# Nanobody variants against an LmbE family protein

Target, an LmbE family protein from Paraburkholderia: MESNQRLLVISPHLDDAVLSCGLLLAAHPGTVVCTVFTAPPAENITTDWDRAAGFADAFEAMRTRQAEDREALGLLSALPVHLLFRDAQYHASPGADELMTALSQIVAHAKPTRVLMPLGLFHSDHVMVANACLALMRRQPATRFIAYEDVPYRRMSGVVQERLCDLAKRGYAADAPHALDVPGTTQHERMKRAALDAYRSQLRAFGPEGQASLFSPERYWQLGRDESSRHPQSA

Starting nanobody, numbered sequentially along the chain: QLQLVESGGGLVQAGGSMRLSCAASRNIIPYVMGWHRQAPGKQRELVAKILFGYTRYADSVKGRFTISRDNTKNTVYLQMNSLKVEDTAVYYCAASHALTSKEYWGQGTQVTVSS

Predicted structure:
Amino acid sequence: MESNQRLLVISPHLDDAVLSCGLLLAAHPGTVVCTVFTAPPAENITTDWDRAAGFADAFEAMRTRQAEDREALGLLSALPVHLLFRDAQYHASPGADELMTALSQIVAHAKPTRVLMPLGLFHSDHVMVANACLALMRRQPATRFIAYEDVPYRRMSGVVQERLCDLAKRGYAADAPHALDVPGTTQHERMKRAALDAYRSQLRAFGPEGQASLFSPERYWQLGRDESSRHPQSA
Amino acid sequence: QLQLVESGGGLVQAGGSMRLSCAASRNIIPYVMGWHRQAPGKQRELVAKILFGYTRYADSVKGRFTISRDNTKNTVYLQMNSLKVEDTAVYYCAASHALTSKEYWGQGTQVTVSS
């Protein structure tokens, strides 16, 4: 029985939560989805990703992507929160403390029983957000932290296993993905598909090859601290 | 179908430098681009990968090799400095689609480092 759970999903970019957790979101209306990297750069520049997504510049890109995210999450009856940090393509990434402070404030407001965080696969922004969430977990003993396998990177050879090994070296345990079942009813699948389609600019950037594989199985890991490997502050 | 063509290989003295290029037949933006190499009698190994500004290197080449990309030319580069005889191999350009992980490979270019 999971009807009393308050979920908070932490998303690096404007699309990641739906790509990785869209069925979960469809099954849990009212979930807060906090997206970290939503701000335009200080100067209006043009990046290769934004151009591939069909935008003339970063100001248009971020405004439009924020609107796409609100539409997508609206179709899942989820509640968007945008933190206005800048992603790596804009060369003004946040400091680790600044990010953890912002995430801590979101947790204090939303009071979740479970936090869904990226596992932190490959992309520096995903790794940064995941590491901030791990630091947050150390301060939130009553809250369960669950890592979702980041779509799109999870199918890259060795990437999931390497990250799990890195987490173990850092003193974090990850339990098998079947510990958190997300049932995929036909209705939930339709809702996730509709939400994915709202990210029109990102579909354009991924191209026809990527669009054919957007609907990917969701996988989750229950996170915890490995008390036997716990060590004092690392240098 | 994405096609990859390497160029820039050849013979170079140990301690020297060489730049490899990989021309792609279409837009490389949604791909993780990379270089692998295969020395005679050995398994093919990762040299470097790049997605946007994120790069990853094999330990054996860190500090000596630099991967970069020019998305407007659909081209990926490998700058190889301080070359060693052990760097002798066929170098392959590779692309893996960021969402699907489908892989594409070039035919390879020979790099020979003489002592």

All structures and outcomes here are computed predictions, not measurements.

## L99→R

L99→R, in the binder's CDR3, is predicted to weaken binding relative to the start. Neither design can be placed reliably on the target, so contacts cannot explain why arginine does worse. Leucine stays.

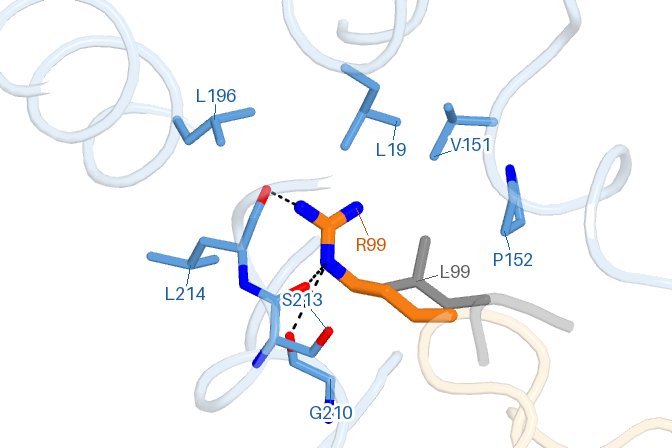
L99→R, with the old side chain in gray, the new one in orange and target residues, including L19, P152 and L214, in blue. The close-ups each come from a single predicted structure, whose polar contacts are dashed; the text follows the consensus of the predictions, so the two can differ.

## Y54→S

Introduced into the starting design, Y54→S in CDR2 greatly tightens predicted binding. The binder now has a defined pose, with S54 just grazing target F122 and S124. Tyrosine may be too bulky to fit there. This variant becomes the best design so far.

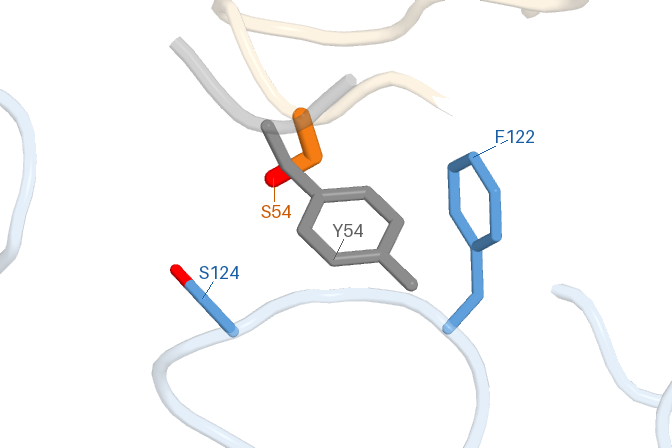
Y54→S beside target F122 and S124.

## F52→S/S96→F

With F52→S/S96→F, predicted affinity climbs. In CDR2, F52 rests against target W49, whereas serine makes no lasting contact. In CDR3, S96 only brushes target M156, whereas phenylalanine packs against it. Covering this hydrophobic methionine may outweigh the lost contact, but neither mutation is tested alone. Both are carried forward.

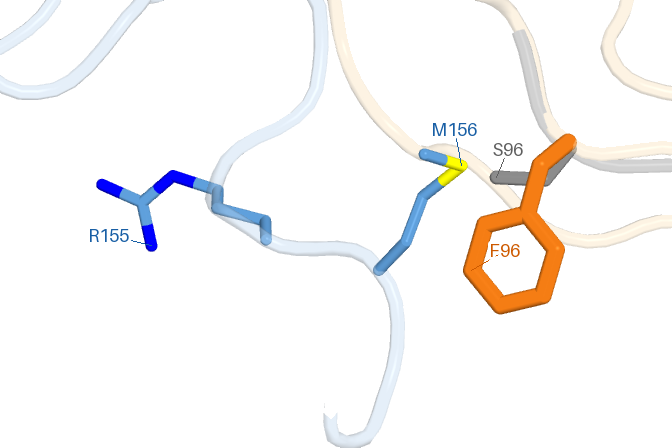
S96→F beside target R155 and M156.

## A98→I

The A98→I variant is predicted to bind about as well as the best design so far. This CDR3 alanine skims target P152, Y153 and F206. Isoleucine packs against target W49, Y153 and F206, and its backbone hydrogen-bonds to that of Y153. The extra contacts bring no clear benefit, so alanine stays.

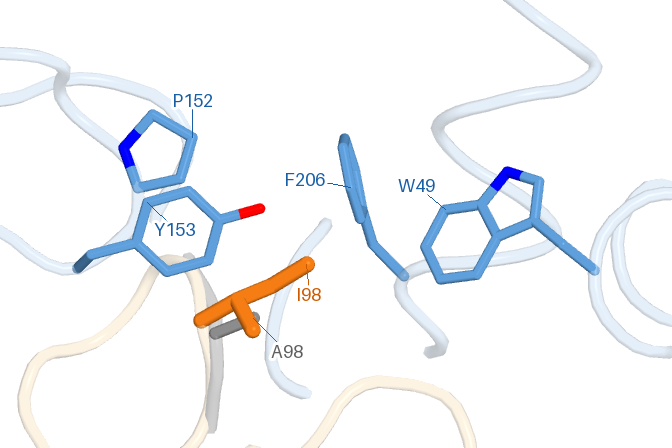
A98→I among target W49, P152, Y153 and F206.

## V32→I/L99→Y

When V32→I/L99→Y is modeled, the complex is destabilized. In CDR1, isoleucine keeps valine's contacts with target F122 and M156 and adds Y153. Tyrosine keeps leucine's contacts with target F206 and G210 and adds L19 and P152. The larger side chains may crowd the interface, though the cost cannot be assigned to either. Neither is kept.

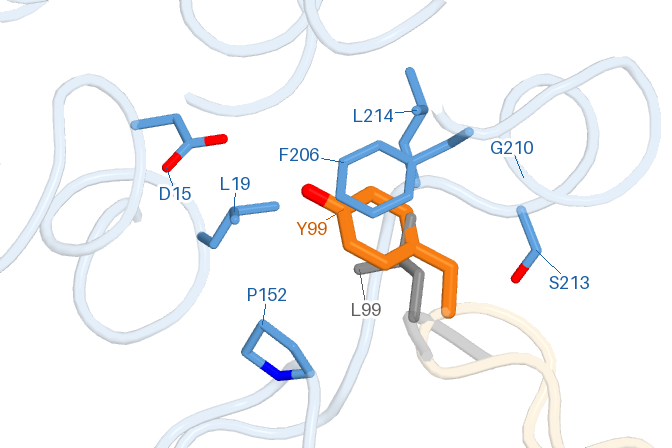
L99→Y near target L19, P152, F206 and G210.

## I29→G/H97→Y

In this binder, I29→G/H97→Y sharply reduces predicted binding. I29 in CDR1 lies against target D48, W49 and A52, and glycine gives up nearly all of that packing. In CDR3, tyrosine retains histidine's hydrogen bond to the target F206 backbone and adds contact with G210.

Other contacts shift: binder R69 gains a salt bridge to target D48, but binder Y31 loses its hydrogen bond to target E209, and binder P30 and V32 leave target F206 and M156, respectively. CDR1 appears to sit differently, and either mutation could contribute. Both are dropped.

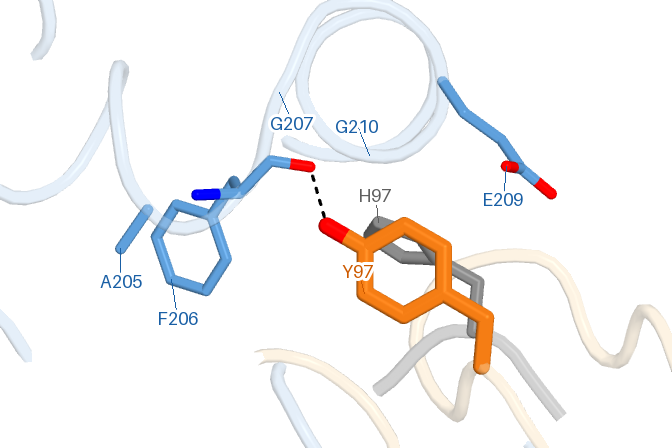
H97→Y beside target F206, E209 and G210.

## L51→K

L51→K in CDR2 is predicted to leave binding essentially unchanged. Both side chains pack against target F122 and Y153, so lysine's hydrocarbon stem probably stands in for leucine. Elsewhere, the binder gains packing against target P152 and Y153 and loses some at S213. Leucine is retained.

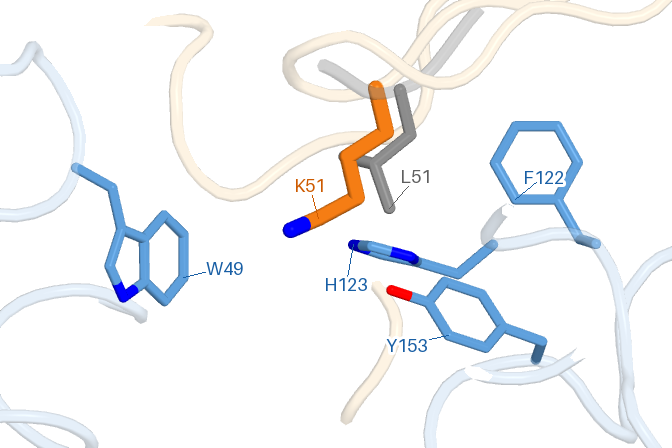
L51→K among target W49, F122, H123 and Y153.

## H97→T

Built into the best design so far, H97→T greatly loosens predicted binding. Histidine hydrogen-bonds to the target F206 backbone and lies against F206 and E209. With threonine, the binder has no reliable pose, perhaps because the short, branched side chain cannot reach these partners. H97 stays.

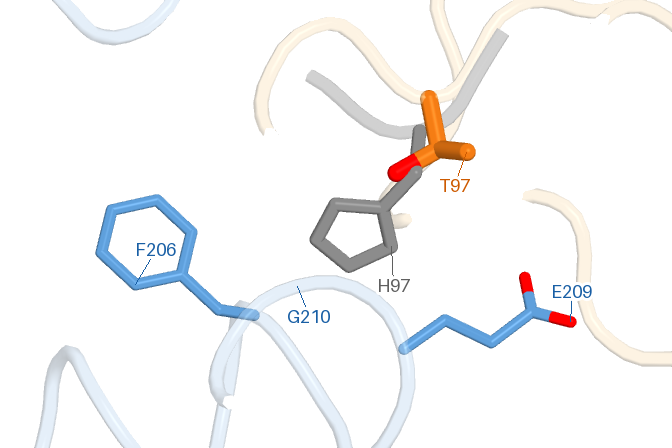
H97→T with target F206, E209 and G210.

## Y31→N

Where Y31→N is made in CDR1, predicted affinity falls steeply. Tyrosine hydrogen-bonds to target E209, while the asparagine variant cannot be confidently positioned. Asparagine can also donate hydrogen bonds, but is probably too short to supply this one. The mutation is discarded.

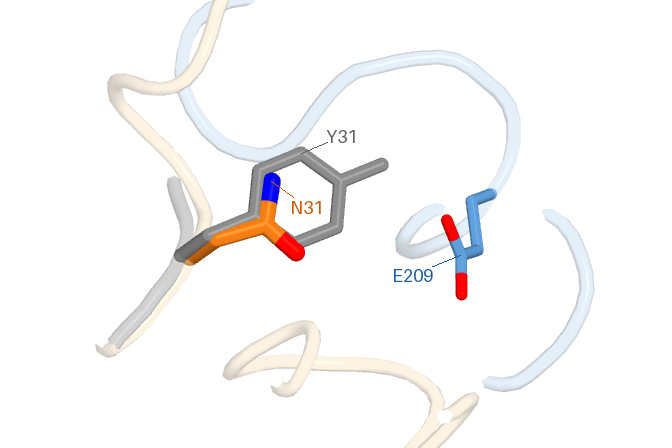
Y31→N laid onto the earlier design's pose, with target E209.

## T100→S

The T100→S variant is predicted to be a much stronger binder than the best design so far. This CDR3 threonine packs against target E209 and S213. Serine stays against E209 and now hydrogen-bonds to it, while binder A98 settles onto target P152. Removing the methyl group plausibly lets the hydroxyl turn toward the carboxylate. The mutation is carried forward.

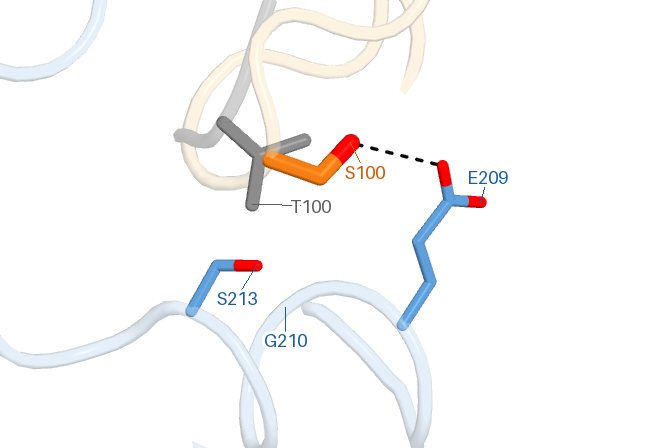
T100→S beside target E209, G210 and S213.

## L51→F/S100→K

Modeling L51→F/S100→K strongly destabilizes the complex. Phenylalanine extends leucine's packing against target F122 and Y153 to W49 and H123. Lysine still touches target E209, but loses serine's hydrogen bond and forms no salt bridge despite the opposite charge. Binder S54 and Y104 also lose packing against target F122 and E209, respectively. The missing bond, the added bulk or both may be responsible. Neither mutation is kept.

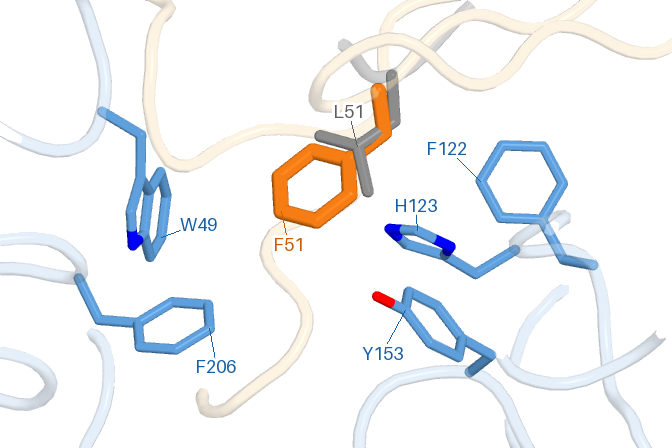
L51→F among target W49, F122, H123 and Y153.

## A98→I with S100 present

In this binder, A98→I boosts predicted binding. Alanine packs only against target P152, while isoleucine spans P152 and F206. Alongside it, binder H97 gains a hydrogen bond to the target G210 backbone, and binder L99 reaches target L214.

The same mutation made no clear difference earlier, and only T100→S separates the two backgrounds. Serine may therefore let CDR3 sit where the larger side chain is useful. This variant becomes the best design so far.

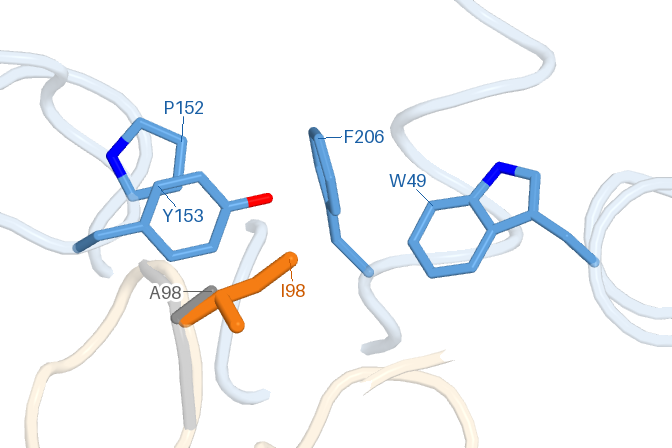
A98→I with target W49, P152, Y153 and F206.

## K49→Y

K49→Y in the binder's CDR2 is predicted to weaken binding greatly. Tyrosine keeps lysine's contact with target F122 and adds M156. Several other contacts form, but binder S54 loses its packing against target F122, and binder I98 leaves target P152. The rigid ring may push the loops out of a better arrangement. Lysine stays.

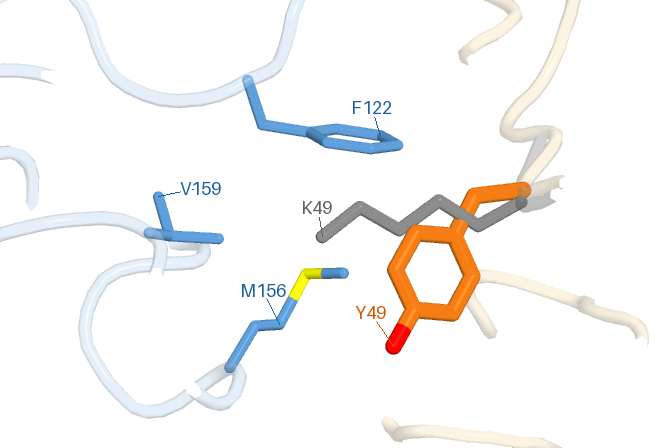
K49→Y beside target F122, M156 and V159.

## Y104→W

Placed in the best design so far, Y104→W in CDR3 loosens predicted binding. Tyrosine both packs against and hydrogen-bonds to target E209, which tryptophan scarcely reaches. Binder S100 loses its bond to that glutamate too, suggesting that the two hydroxyl contacts support each other. Tyrosine is retained.

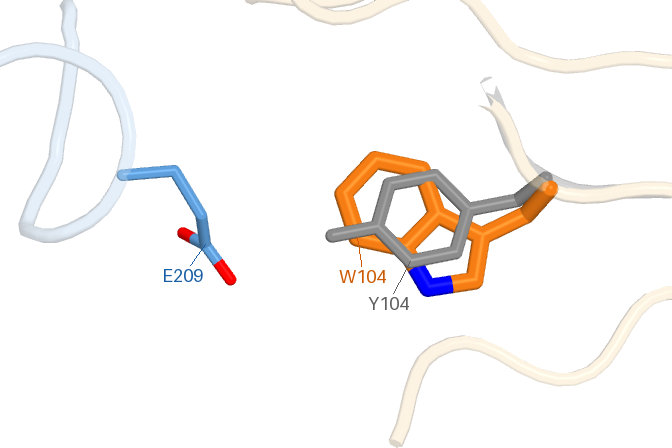
Y104→W beside target E209.

## I29→G

With I29→G alone, predicted affinity drops. Isoleucine's packing against target D48, W49 and A52 shrinks to a faint contact with W49. Glycine has no side chain to cover this helical patch and may also make CDR1 more flexible. Isoleucine stays.

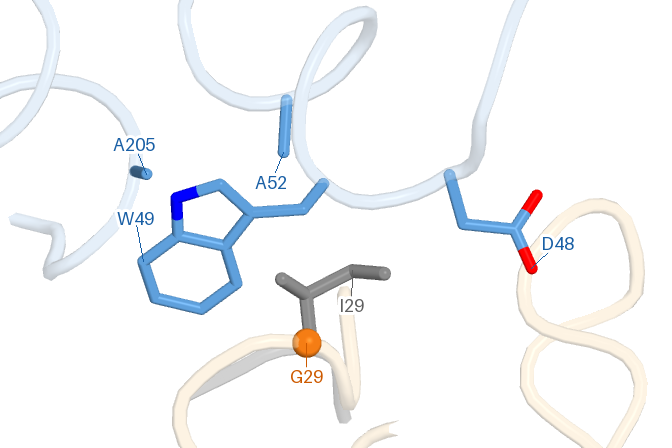
I29→G near target D48, W49 and A52.

## V32→L/S54→Q

The V32→L/S54→Q variant is predicted to bind more weakly than the best design so far. Leucine meets target F122 and M156 as valine does. Glutamine preserves serine's packing against target F122 and H123 and its hydrogen bonds to S124, and adds packing there.

These local contacts do not explain the decline. Binder K49 and L99 do lose target F122 and L214, respectively, so added bulk at either site may shift the fit. Both mutations are dropped.

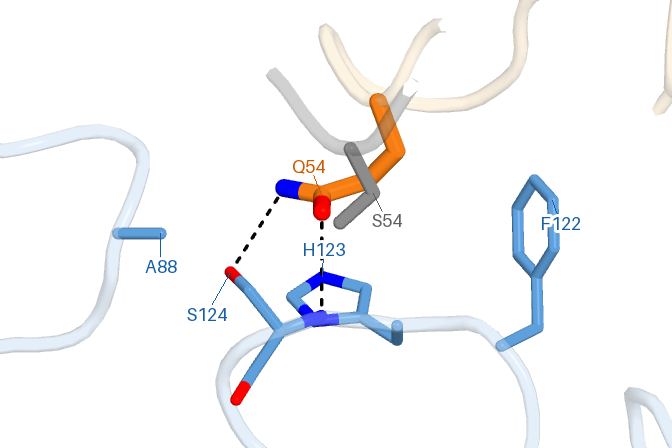
S54→Q beside target F122, H123 and S124.

## Y31→L/V32→A

When Y31→L/V32→A is modeled, the complex is greatly destabilized. Leucine cannot replace tyrosine's hydrogen bond to target E209 and finds no stable contact. Alanine loses valine's packing against target F122 and only grazes M156. Binder S54, H97 and L99 lose contacts too, suggesting that the disturbance spreads beyond CDR1. The two effects cannot be separated, and neither mutation is kept.

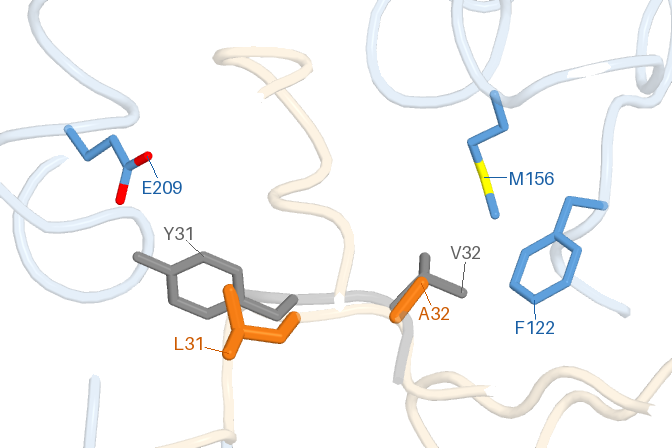
Y31→L/V32→A with target F122, M156 and E209.

## Final design

The best design overall carries F52→S/Y54→S/S96→F/A98→I/T100→S. It has a confidently modeled interface and is predicted to bind far better than the start.

Final sequence: QLQLVESGGGLVQAGGSMRLSCAASRNIIPYVMGWHRQAPGKQRELVAKILSGSTRYADSVKGRFTISRDNTKNTVYLQMNSLKVEDTAVYYCAAFHILSSKEYWGQGTQVTVSS

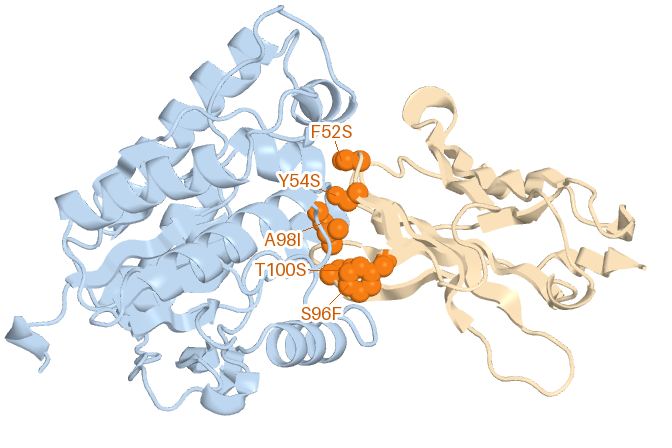
The final complex, with the target in pale blue, the binder in pale orange and side chains that differ from the start as orange spheres.

## What this target wants from a binder

The predictions favor well-placed hydrogen-bond donors around target E209, supplied by binder Y31, S100 and Y104. They also favor histidine at binder position 97, bonding to the backbone of target F206 and G210.

Nonpolar packing carries much of the rest. Binder I29 covers the helix around target W49, binder V32 and F96 meet target M156, and binder I98 and L99 together cover target P152, F206 and L214. Around target F122, the predictions favor a small serine at binder position 54 and a flexible lysine at 49, while position 51 accepts leucine or lysine.

The changes to avoid are those that remove hydrogen bonds to target E209, shorten binder I29, Y31 or H97, or put arginine at 99. Extra bulk at binder position 49 is also disfavored, as it may be at 32, 51 and 99, where much of the evidence comes from paired mutations. Larger side chains often touch more of this target without improving predicted binding.